A binder to this site on the peptidase M15A C-terminal domain-containing protein of Marinobacter sp. faces a mixed surface: hydrophobic side chains lie among lysines and glycine-rich loops. Burying the nonpolar groups is favorable, but polar groups that lose their water need new hydrogen-bond partners.

Target sequence: MIDWSDYPNFTEAEMRCKGFAKGLCSCGGQADMKPSFMMTLQRVRNAFGRPMVVNSGFRCPDYDKFLGGAGIHPKGRAADIRVSGENAYHLLGCAYAMDVWGIGLKQHGPWPGRFMHLDTMSGPKRPRIWSYT

Starting binder, a 122-residue nanobody: QVQLQESGGGLVQAGGSLRLSCAASGTITSIYPTGWYRQAPGKERELVASITDDDKTNYADSVKGRFTISRDNAKNTVYLQMNSLKPEDTAVYYCAVVQEEGDYRGFSTAYWGQGTQVTVSS

Predicted structure:
């Protein structure tokens, strides 16, 4: 079980599956994040030195499928961070330096909708950077 | 803000077909992930089918092979074609979309339709 005091810049609440409060799933608002991922994310946060707004942390399988996800957020090894412009440039550098092997970029469209996906997945499709359409 | 209008529900004999429509209007900035849910009396609402912004589809096991979700981007409308209907498909059907909100907190917002009744008689 996660001791959230080990990750002082993140909360259980912001990592909860956002589909539950919206009525899009029945998971009860799970936040089943892996401690190893949360440690990496905290290291990224320390190096970045700026607030990281979490759009999405844990997603239960049903909510992830609804959003068209690849099954990564249900594993508790990913977070989507709201970020654009100069902050996205710096966050990318910090994530690379901390061996974040999965980096997905949405840096087009309206500024408020821009984000960066960070994950610590391994296997044949990592390391990888990609763009969302 | 997004408004959703379901249509196409009604009474149908077992083995029959219906096509539900979910038309989106209002502040539409792009194509959204869209899902059809249903709720029978005394049961929890359940996801029946969904289609993503890049046309990836998912179905509940109970409807696979019978239901097909599709999208018409020109009309901002998502359809649920329901074939080989059974009495257990009787429910209020709702559509829902998720739009990523660009606020400082980064939360997405879900919008729900009012629902359309589907009744399948034996």
């Amino acid at each position: 079980m996660i001791d959230w005091s080990d990750y002082p810049n993140f909360t259980e609440a912001e990592m909860r599956c956002k589909g539950f409060a919206k009525g899009l799933c029945s998971c009860g608002g799970q936040a089943d994040m892996k401690p190893s991922f949360m440690m990496t994310l905290q290291r990224v946060r320390n190096a970045f030195g700026r607030p990281m707004v979490v759009n999405s942390g844990f997603r239960c399988p049903d909510y992830d499928k609804f959003l068209g996800g690849a099954g990564i957020h249900p594993k508790g090894r990913a977070a989507d961070i709201r970020v654009s412009g100069e902050n996205a440039y710096h966050l990318l550098g910090c994530a690379y330096a901390m061996d974040v092997w999965g980096i997905g970029l949405k840096q087009h469209g309206p500024w408020p909708g821009r984000f960066m996906h960070l994950d610590t997945m391994s296997g044949p499709k990592r390391p990888r950077i990609w763009s969302y359409t | 803000q997004v408004q959703l209008q379901e249509s196409g529900g009604g009474l149908v004999q077992a083995g029959g077909s219906l096509r539900l429509s979910c038309a989106a209007s209002g502040t539409i900035t792009s194509i959204y992930p869209t899902g059809w849910y249903r709720q029978a009396p005394g049961k929890e609402r359940e996801l029946v089918a969904s289609i993503t912004d890049d046309d990836k589809t998912n179905y509940a096991d109970s409807v696979k092979g019978r239901f097909t979700i599709s999208r018409d981007n020109a009309k901002n409308t998502v359809y649920l074609q329901m074939n080989s209907l059974k009495p257990e498909d009787t429910a209020v059907y709702y559509c829902a979309v998720v739009q990523e909100e660009g606020d400082y907190r980064g939360f997405s917002t879900a919008y729900w339709g009012q629902g359309t009744q589907v009744t399948v008689s034996s």

All structures and effects on binding described here come from a prediction model, not from laboratory measurement. Numbering runs sequentially along each chain rather than by an antibody scheme.

Initially, the binder's Pro33, Ser50 and Val98, one from each complementarity-determining region (CDR), surround Phe66 on a target helix. Its framework residues Tyr37 and Trp112 lie against target Leu24.

## Variant 1: position 50

Ser50Asp adds a charge in CDR2, where the serine rests on target Phe66. If this substitution is made, the binder is predicted to bind worse. No reliable complex emerges, possibly because the larger, charged side chain is costly to bury beside an aromatic ring. The starting design remains the running best.

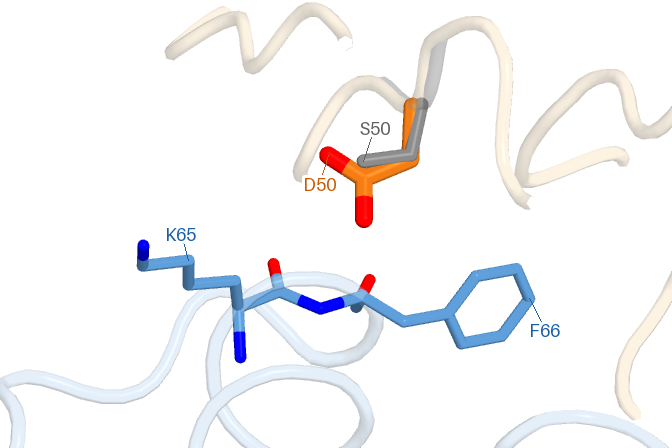
Ser50Asp overlaid on the earlier pose, with the old side chain gray, the new one orange, and target Lys65 and Phe66 blue. Throughout, dashed lines are the polar contacts of just the one model drawn; the discussion ignores those that don't recur across predictions.

## Variant 2: position 33

Pro33Ser replaces a CDR1 proline touching target Phe66 and Leu67. It leaves the nanobody a stronger predicted binder and is carried forward. Ser33 still touches Phe66 and now hydrogen-bonds to its backbone, which probably outweighs the lost Leu67 contact.

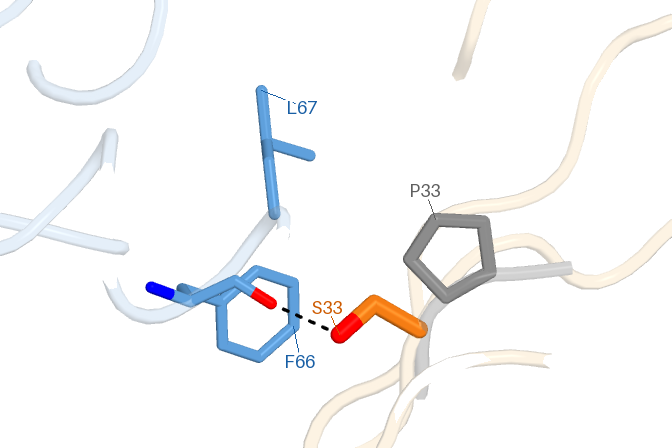
Pro33Ser beside target Phe66 and Leu67.

## Variant 3: along CDR2

Ser50Phe, Thr52Val and Asn58Lys come together. In the running best, Ser50 and Asn58 hydrogen-bond to the backbone of target Lys65, while Thr52 grazes target residues 66–68. The set appears to impair predicted binding severely and is discarded. No credible pose remains; lost hydrogen bonds and added bulk are both plausible causes.

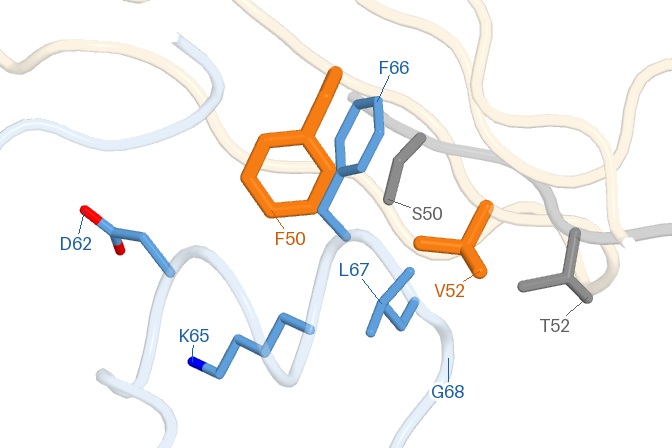
Ser50Phe and Thr52Val near target Lys65, Phe66, Leu67 and Gly68.

## Variant 4: two serines

Ser33Thr and Ser50Asn enlarge two serines touching target Phe66. The change seems to hurt in the model, so both serines stay. Thr33 keeps its hydrogen bond, but Asn50 bonds to the backbone of Phe66 instead of Lys65, and binder Ala110 leaves target Leu24. Even modest enlargement may disturb the fit.

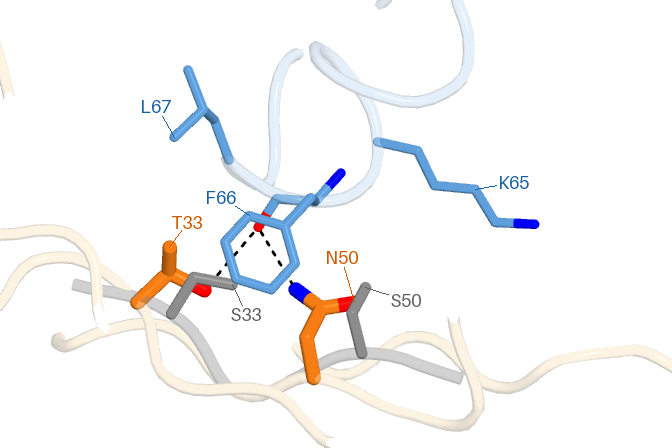
Ser33Thr and Ser50Asn with target Lys65, Phe66 and Leu67.

## Variant 5: position 105

Arg105Pro alters a CDR3 residue whose backbone hydrogen-bonds to target Arg82. If it is made, the binder is expected to bind about equally well. Pro105 lies against target Pro112, perhaps compensating for the lost bond. The running best is unchanged.

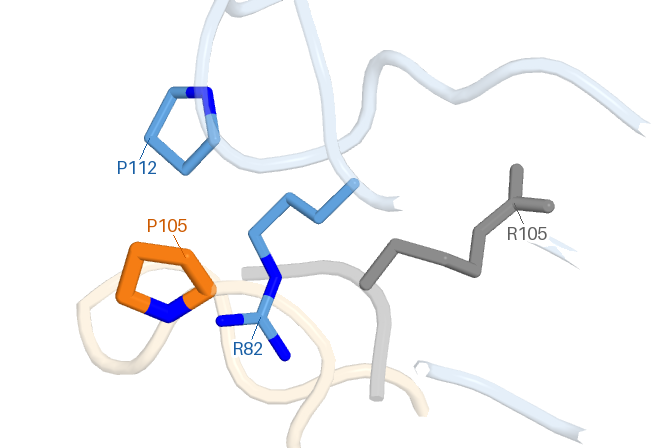
Arg105Pro with target Arg82 and Pro112, the old binder overlaid on the new pose.

## Variant 6: CDR2 and CDR3

Ser50Leu and Asn58Tyr replace the partners of target Lys65, while Tyr104Met and Phe107Tyr alter residues that skim target Pro112 and Arg82. Together they leave a much weaker predicted binder, with no dependable pose, and are dropped. The overlap with variant 3 casts suspicion on CDR2, without isolating it.

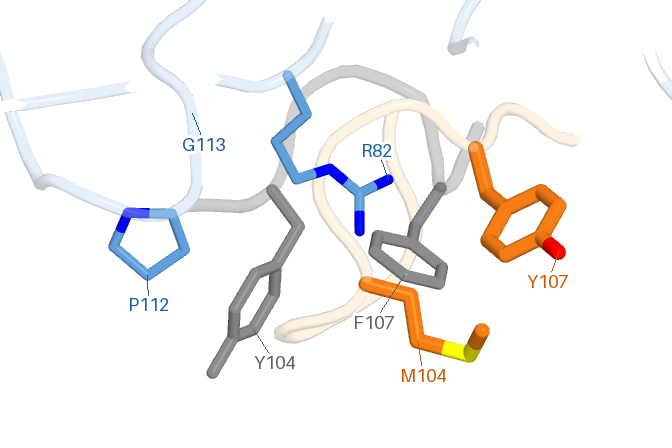
Phe107Tyr and Tyr104Met overlaid on the earlier pose, near target Arg82, Pro112 and Gly113.

## Variant 7: four small residues

Ser33Arg, Gly35Ile, Ala96Leu and Gly106Ser all add volume. Ser33 bonds to target Phe66, Gly35 and Ala96 lie just within reach of it, and Gly106 brushes target Asn55 and Arg82. The combination appears to impair computed binding greatly and is rejected. The model cannot place the binder reliably, perhaps because Phe66 no longer has room.

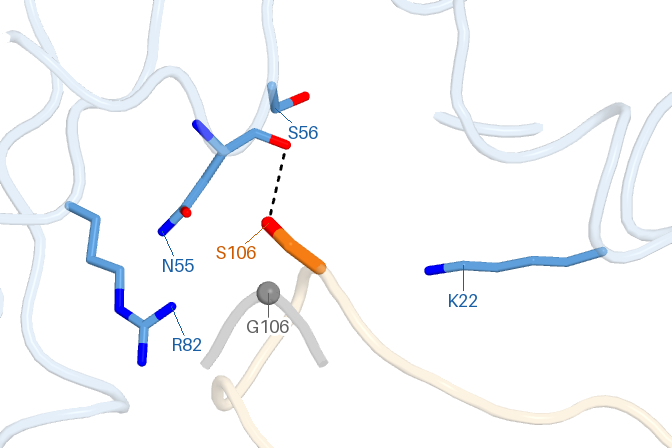
Gly106Ser near target Lys22, Asn55, Ser56 and Arg82.

## Variant 8: positions 98 and 104

Val98Ile extends a side chain touching target Phe66, and Tyr104Asn removes a ring grazing target Pro112. The change seems to do little to predicted binding and is not kept. Ile98 additionally reaches target Lys22, Tyr63 and Leu67, so more contact need not mean a better design.

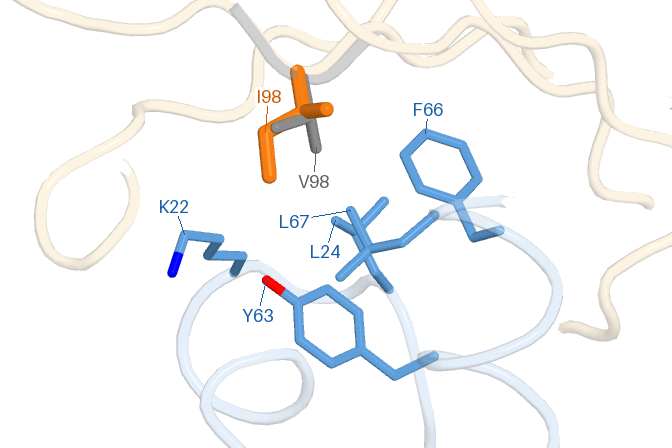
Val98Ile among target Lys22, Leu24, Tyr63, Phe66 and Leu67.

## Variant 9: the periphery

Tyr32His and Gly102Asp change residues without persistent target contacts; Tyr104Asn and Phe107Leu change those skimming target Pro112 and Arg82. With all four made, the binder is predicted to bind better, and it becomes the running best. His32 now rests on target Leu67, while the other three make marginal contact at most. That suggests a role for the histidine, though its contribution is not isolated.

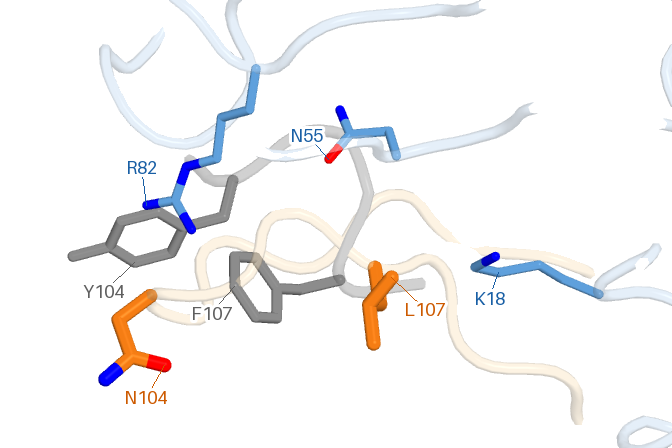
Tyr104Asn and Phe107Leu with target Lys18, Asn55 and Arg82, the old binder overlaid on the new pose.

## Variant 10: along CDR3

Gln99Lys alters a residue with no regular partner, while Arg105Pro and Gly106Ile alter two now lightly touching target Asn55 and Arg82. They leave the nanobody a stronger predicted binder, and all are retained. Ile106 meets Asn55, and its backbone hydrogen-bonds to target Lys22. Elsewhere, binder His32 and Glu44 gain hydrogen bonds to target Leu67 and Ser26, respectively. Adding proline and removing glycine may stiffen the loop in a useful shape.

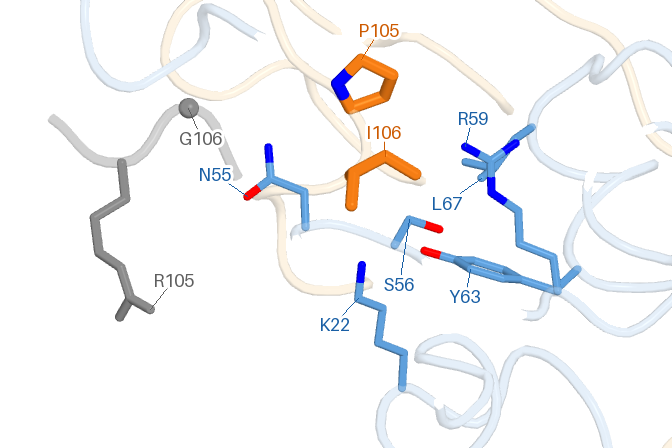
Gly106Ile and Arg105Pro near target Lys22, Asn55, Ser56 and Leu67, the old binder overlaid on the new pose.

## Variant 11: four polar residues

Lys56His, Asn58Glu, Asp102Leu and Ser108Trp are combined. The old residues engage, respectively, target Gly68 and Gly69, Lys65, Pro110 and Pro112, and Lys22. The set appears to impair modelled binding sharply and is discarded. The binder shifts, His56 loses hold of the glycines, and Trp108 meets target Leu67. Binder framework residues Glu44 and Leu47 lose their packing, so the damage seems widely spread.

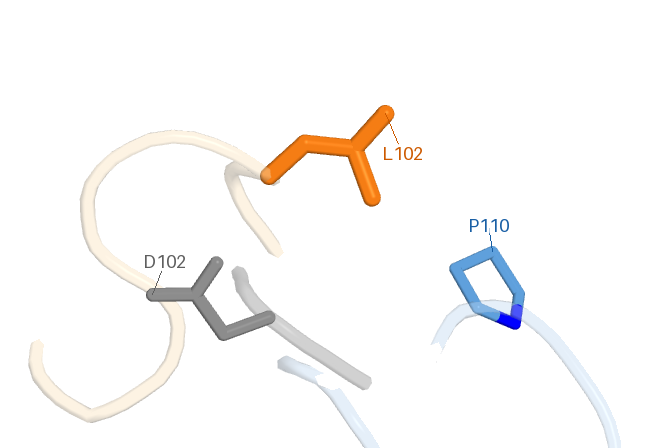
Asp102Leu beside target Pro110, the old binder overlaid on the new pose.

## Variant 12: positions 34 and 108

Thr34Met changes a CDR1 residue grazing target Phe66, and Ser108Gly one whose backbone bonds to target Lys22. The change seems to help in the prediction, and both substitutions are kept. Their own contacts are unchanged, but binder Ser50 regains its bond to target Lys65, and binder Ala96 settles against Phe66. The benefit is probably indirect.

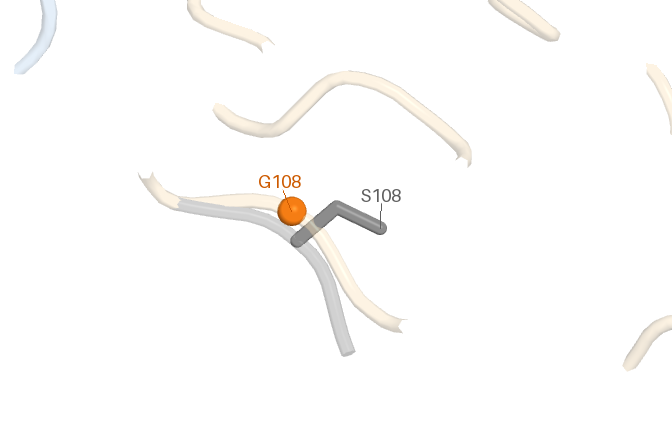
Ser108Gly, with no target residue near enough to draw.

## Variant 13: positions 103 and 108

Asp103Ser and Gly108Arg alter residues whose backbones bond to target Lys106 and Lys22; Asp103 also touches target Pro110. If both are made, the binder is expected to bind far worse, so neither is kept. Ser103 loses those contacts, and Arg108 approaches target Arg59, where the like charges may repel. As with Trp108, the larger side chain meets target Leu67 while framework packing is lost.

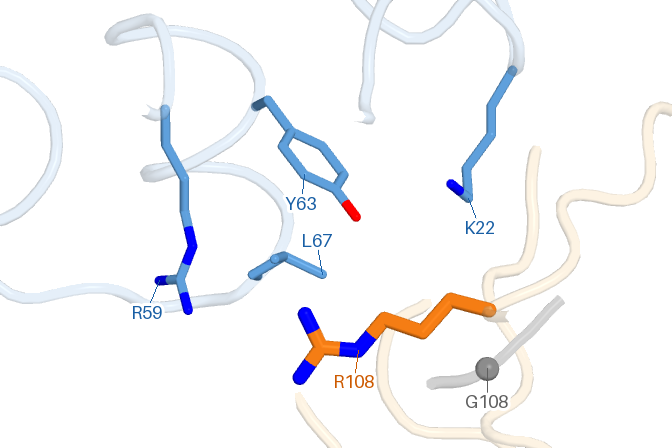
Gly108Arg among target Lys22, Arg59, Tyr63 and Leu67.

## Variant 14: the hydrophobic patch

Ser50Tyr and Ala96Thr replace neighbors of target Phe66, and Ala110Pro a neighbor of target Leu24. They leave a much weaker binder in the model and are dropped. Tyr50 bonds to the target backbone at Lys65 and Phe66, but Thr96 no longer packs against Phe66, and binder Ser33 and Lys56 lose hydrogen bonds. New contacts apparently come at the expense of established ones.

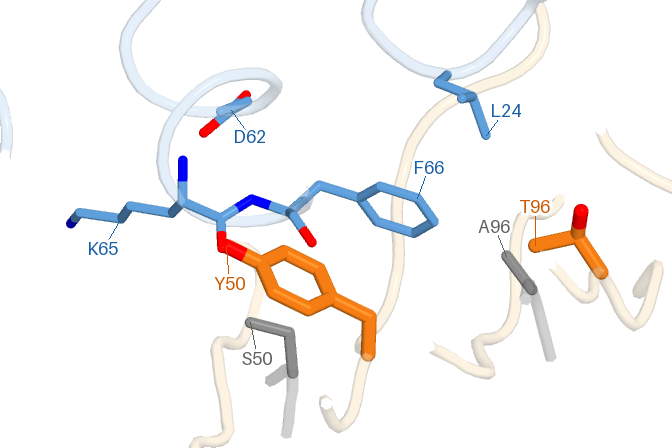
Ser50Tyr and Ala96Thr with target Leu24, Asp62, Lys65 and Phe66.

## Variant 15: center and edge

Ser50Asn, Ala96Lys and Val97Ala alter residues on or near target Phe66, and Leu107Phe one skimming target Asn55, Pro112 and Gly113. They appear to impair predicted binding severely and are rejected. No trustworthy pose is available, but burying lysine beside Phe66 is a plausible liability.

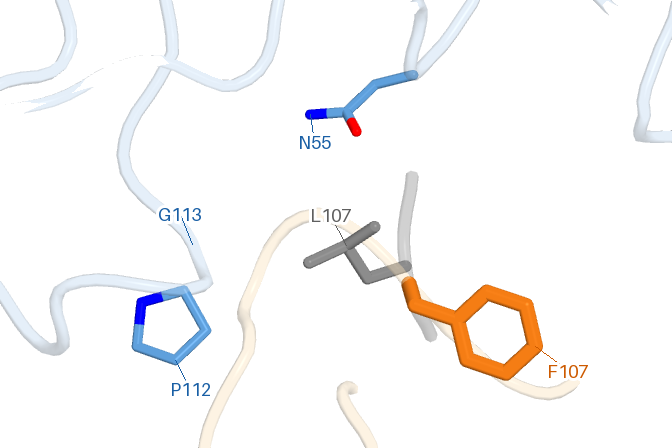
Leu107Phe overlaid on the earlier pose, near target Asn55, Pro112 and Gly113.

## Variant 16: positions 52, 96 and 106

Thr52Asn, Ala96Lys and Ile106Met come together. Thr52 brushes target Leu67 and Gly68, Ala96 touches Phe66, and Ile106 engages Lys22, Asn55 and Ser56. The change seems to hurt predicted binding greatly, and the running best stands. Again no convincing complex forms; the shared Lys96 is suspect, although never tested alone.

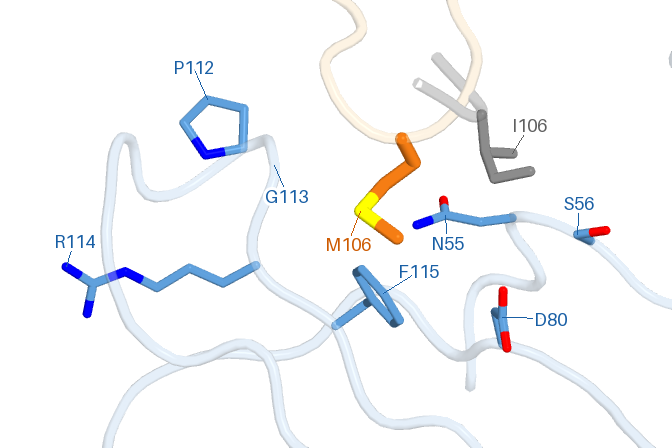
Ile106Met overlaid on the earlier pose, near target Asn55, Ser56, Asp80 and Phe115.

## Variant 17: positions 50, 102 and 110

Ser50Phe, Asp102Leu and Ala110Thr replace residues lying against, respectively, target Phe66, the Pro110 and Pro112 pair, and Leu24. If they are made, the binder is predicted to bind far worse, and none is kept. With the pose uncertain, contacts cannot explain the result, though it fits the other enlargements of Ser50.

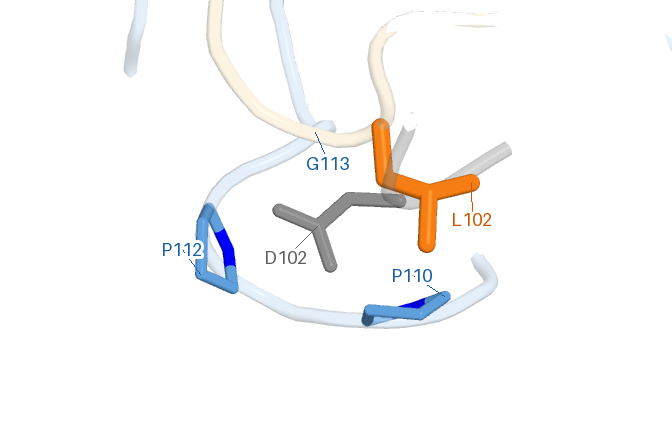
Asp102Leu overlaid on the earlier pose, near target Pro110, Pro112 and Gly113.

## What the target asks of a binder

The best design overall is variant 12, predicted to bind far better than the start, with a confidently modelled interface. It carries Tyr32His, Pro33Ser, Thr34Met, Gln99Lys, Gly102Asp, Tyr104Asn, Arg105Pro, Gly106Ile, Phe107Leu and Ser108Gly.

Final sequence: QVQLQESGGGLVQAGGSLRLSCAASGTITSIHSMGWYRQAPGKERELVASITDDDKTNYADSVKGRFTISRDNAKNTVYLQMNSLKPEDTAVYYCAVVKEEDDNPILGTAYWGQGTQVTVSS

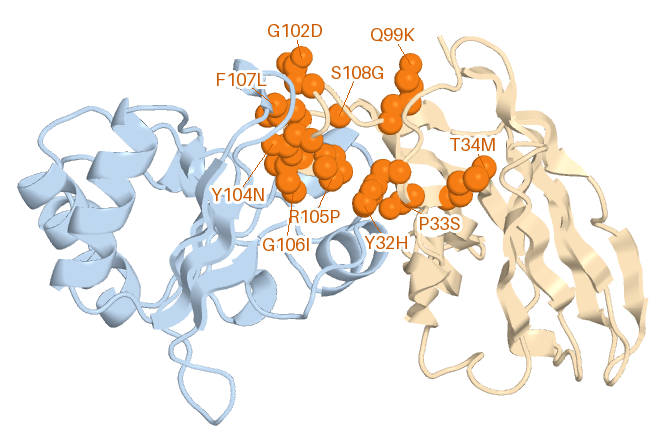
The final complex, with the target pale blue, the binder pale orange, and side chains that differ from the start as orange spheres.

The predictions favor compact side chains around target Phe66: serines at binder positions 33 and 50 to bond with the target backbone, and nonpolar Ala96 and Val98 for packing, with isoleucine apparently tolerated at 98. The serines have the clearest support, since both positions are tested alone. Binder His32, Lys56 and Asn58 extend the hydrogen bonding along target residues 65–69.

The binder's aromatic Tyr37 and Trp112, with small Ala110, cover target Leu24, while its Glu44 and Leu47 engage target Ser26 and Asp62. In CDR3, the favored design sets polar residues 102–104 against the target's Pro110 to Phe115 stretch, hydrophobic Ile106 against target Asn55 and Ser56, and glycine at 108.

The predictions disfavor enlarging or charging position 50. On the weaker evidence of combined substitutions, they also argue against replacing Asn58 and against bulk or positive charge at binder positions 33, 96 and 108.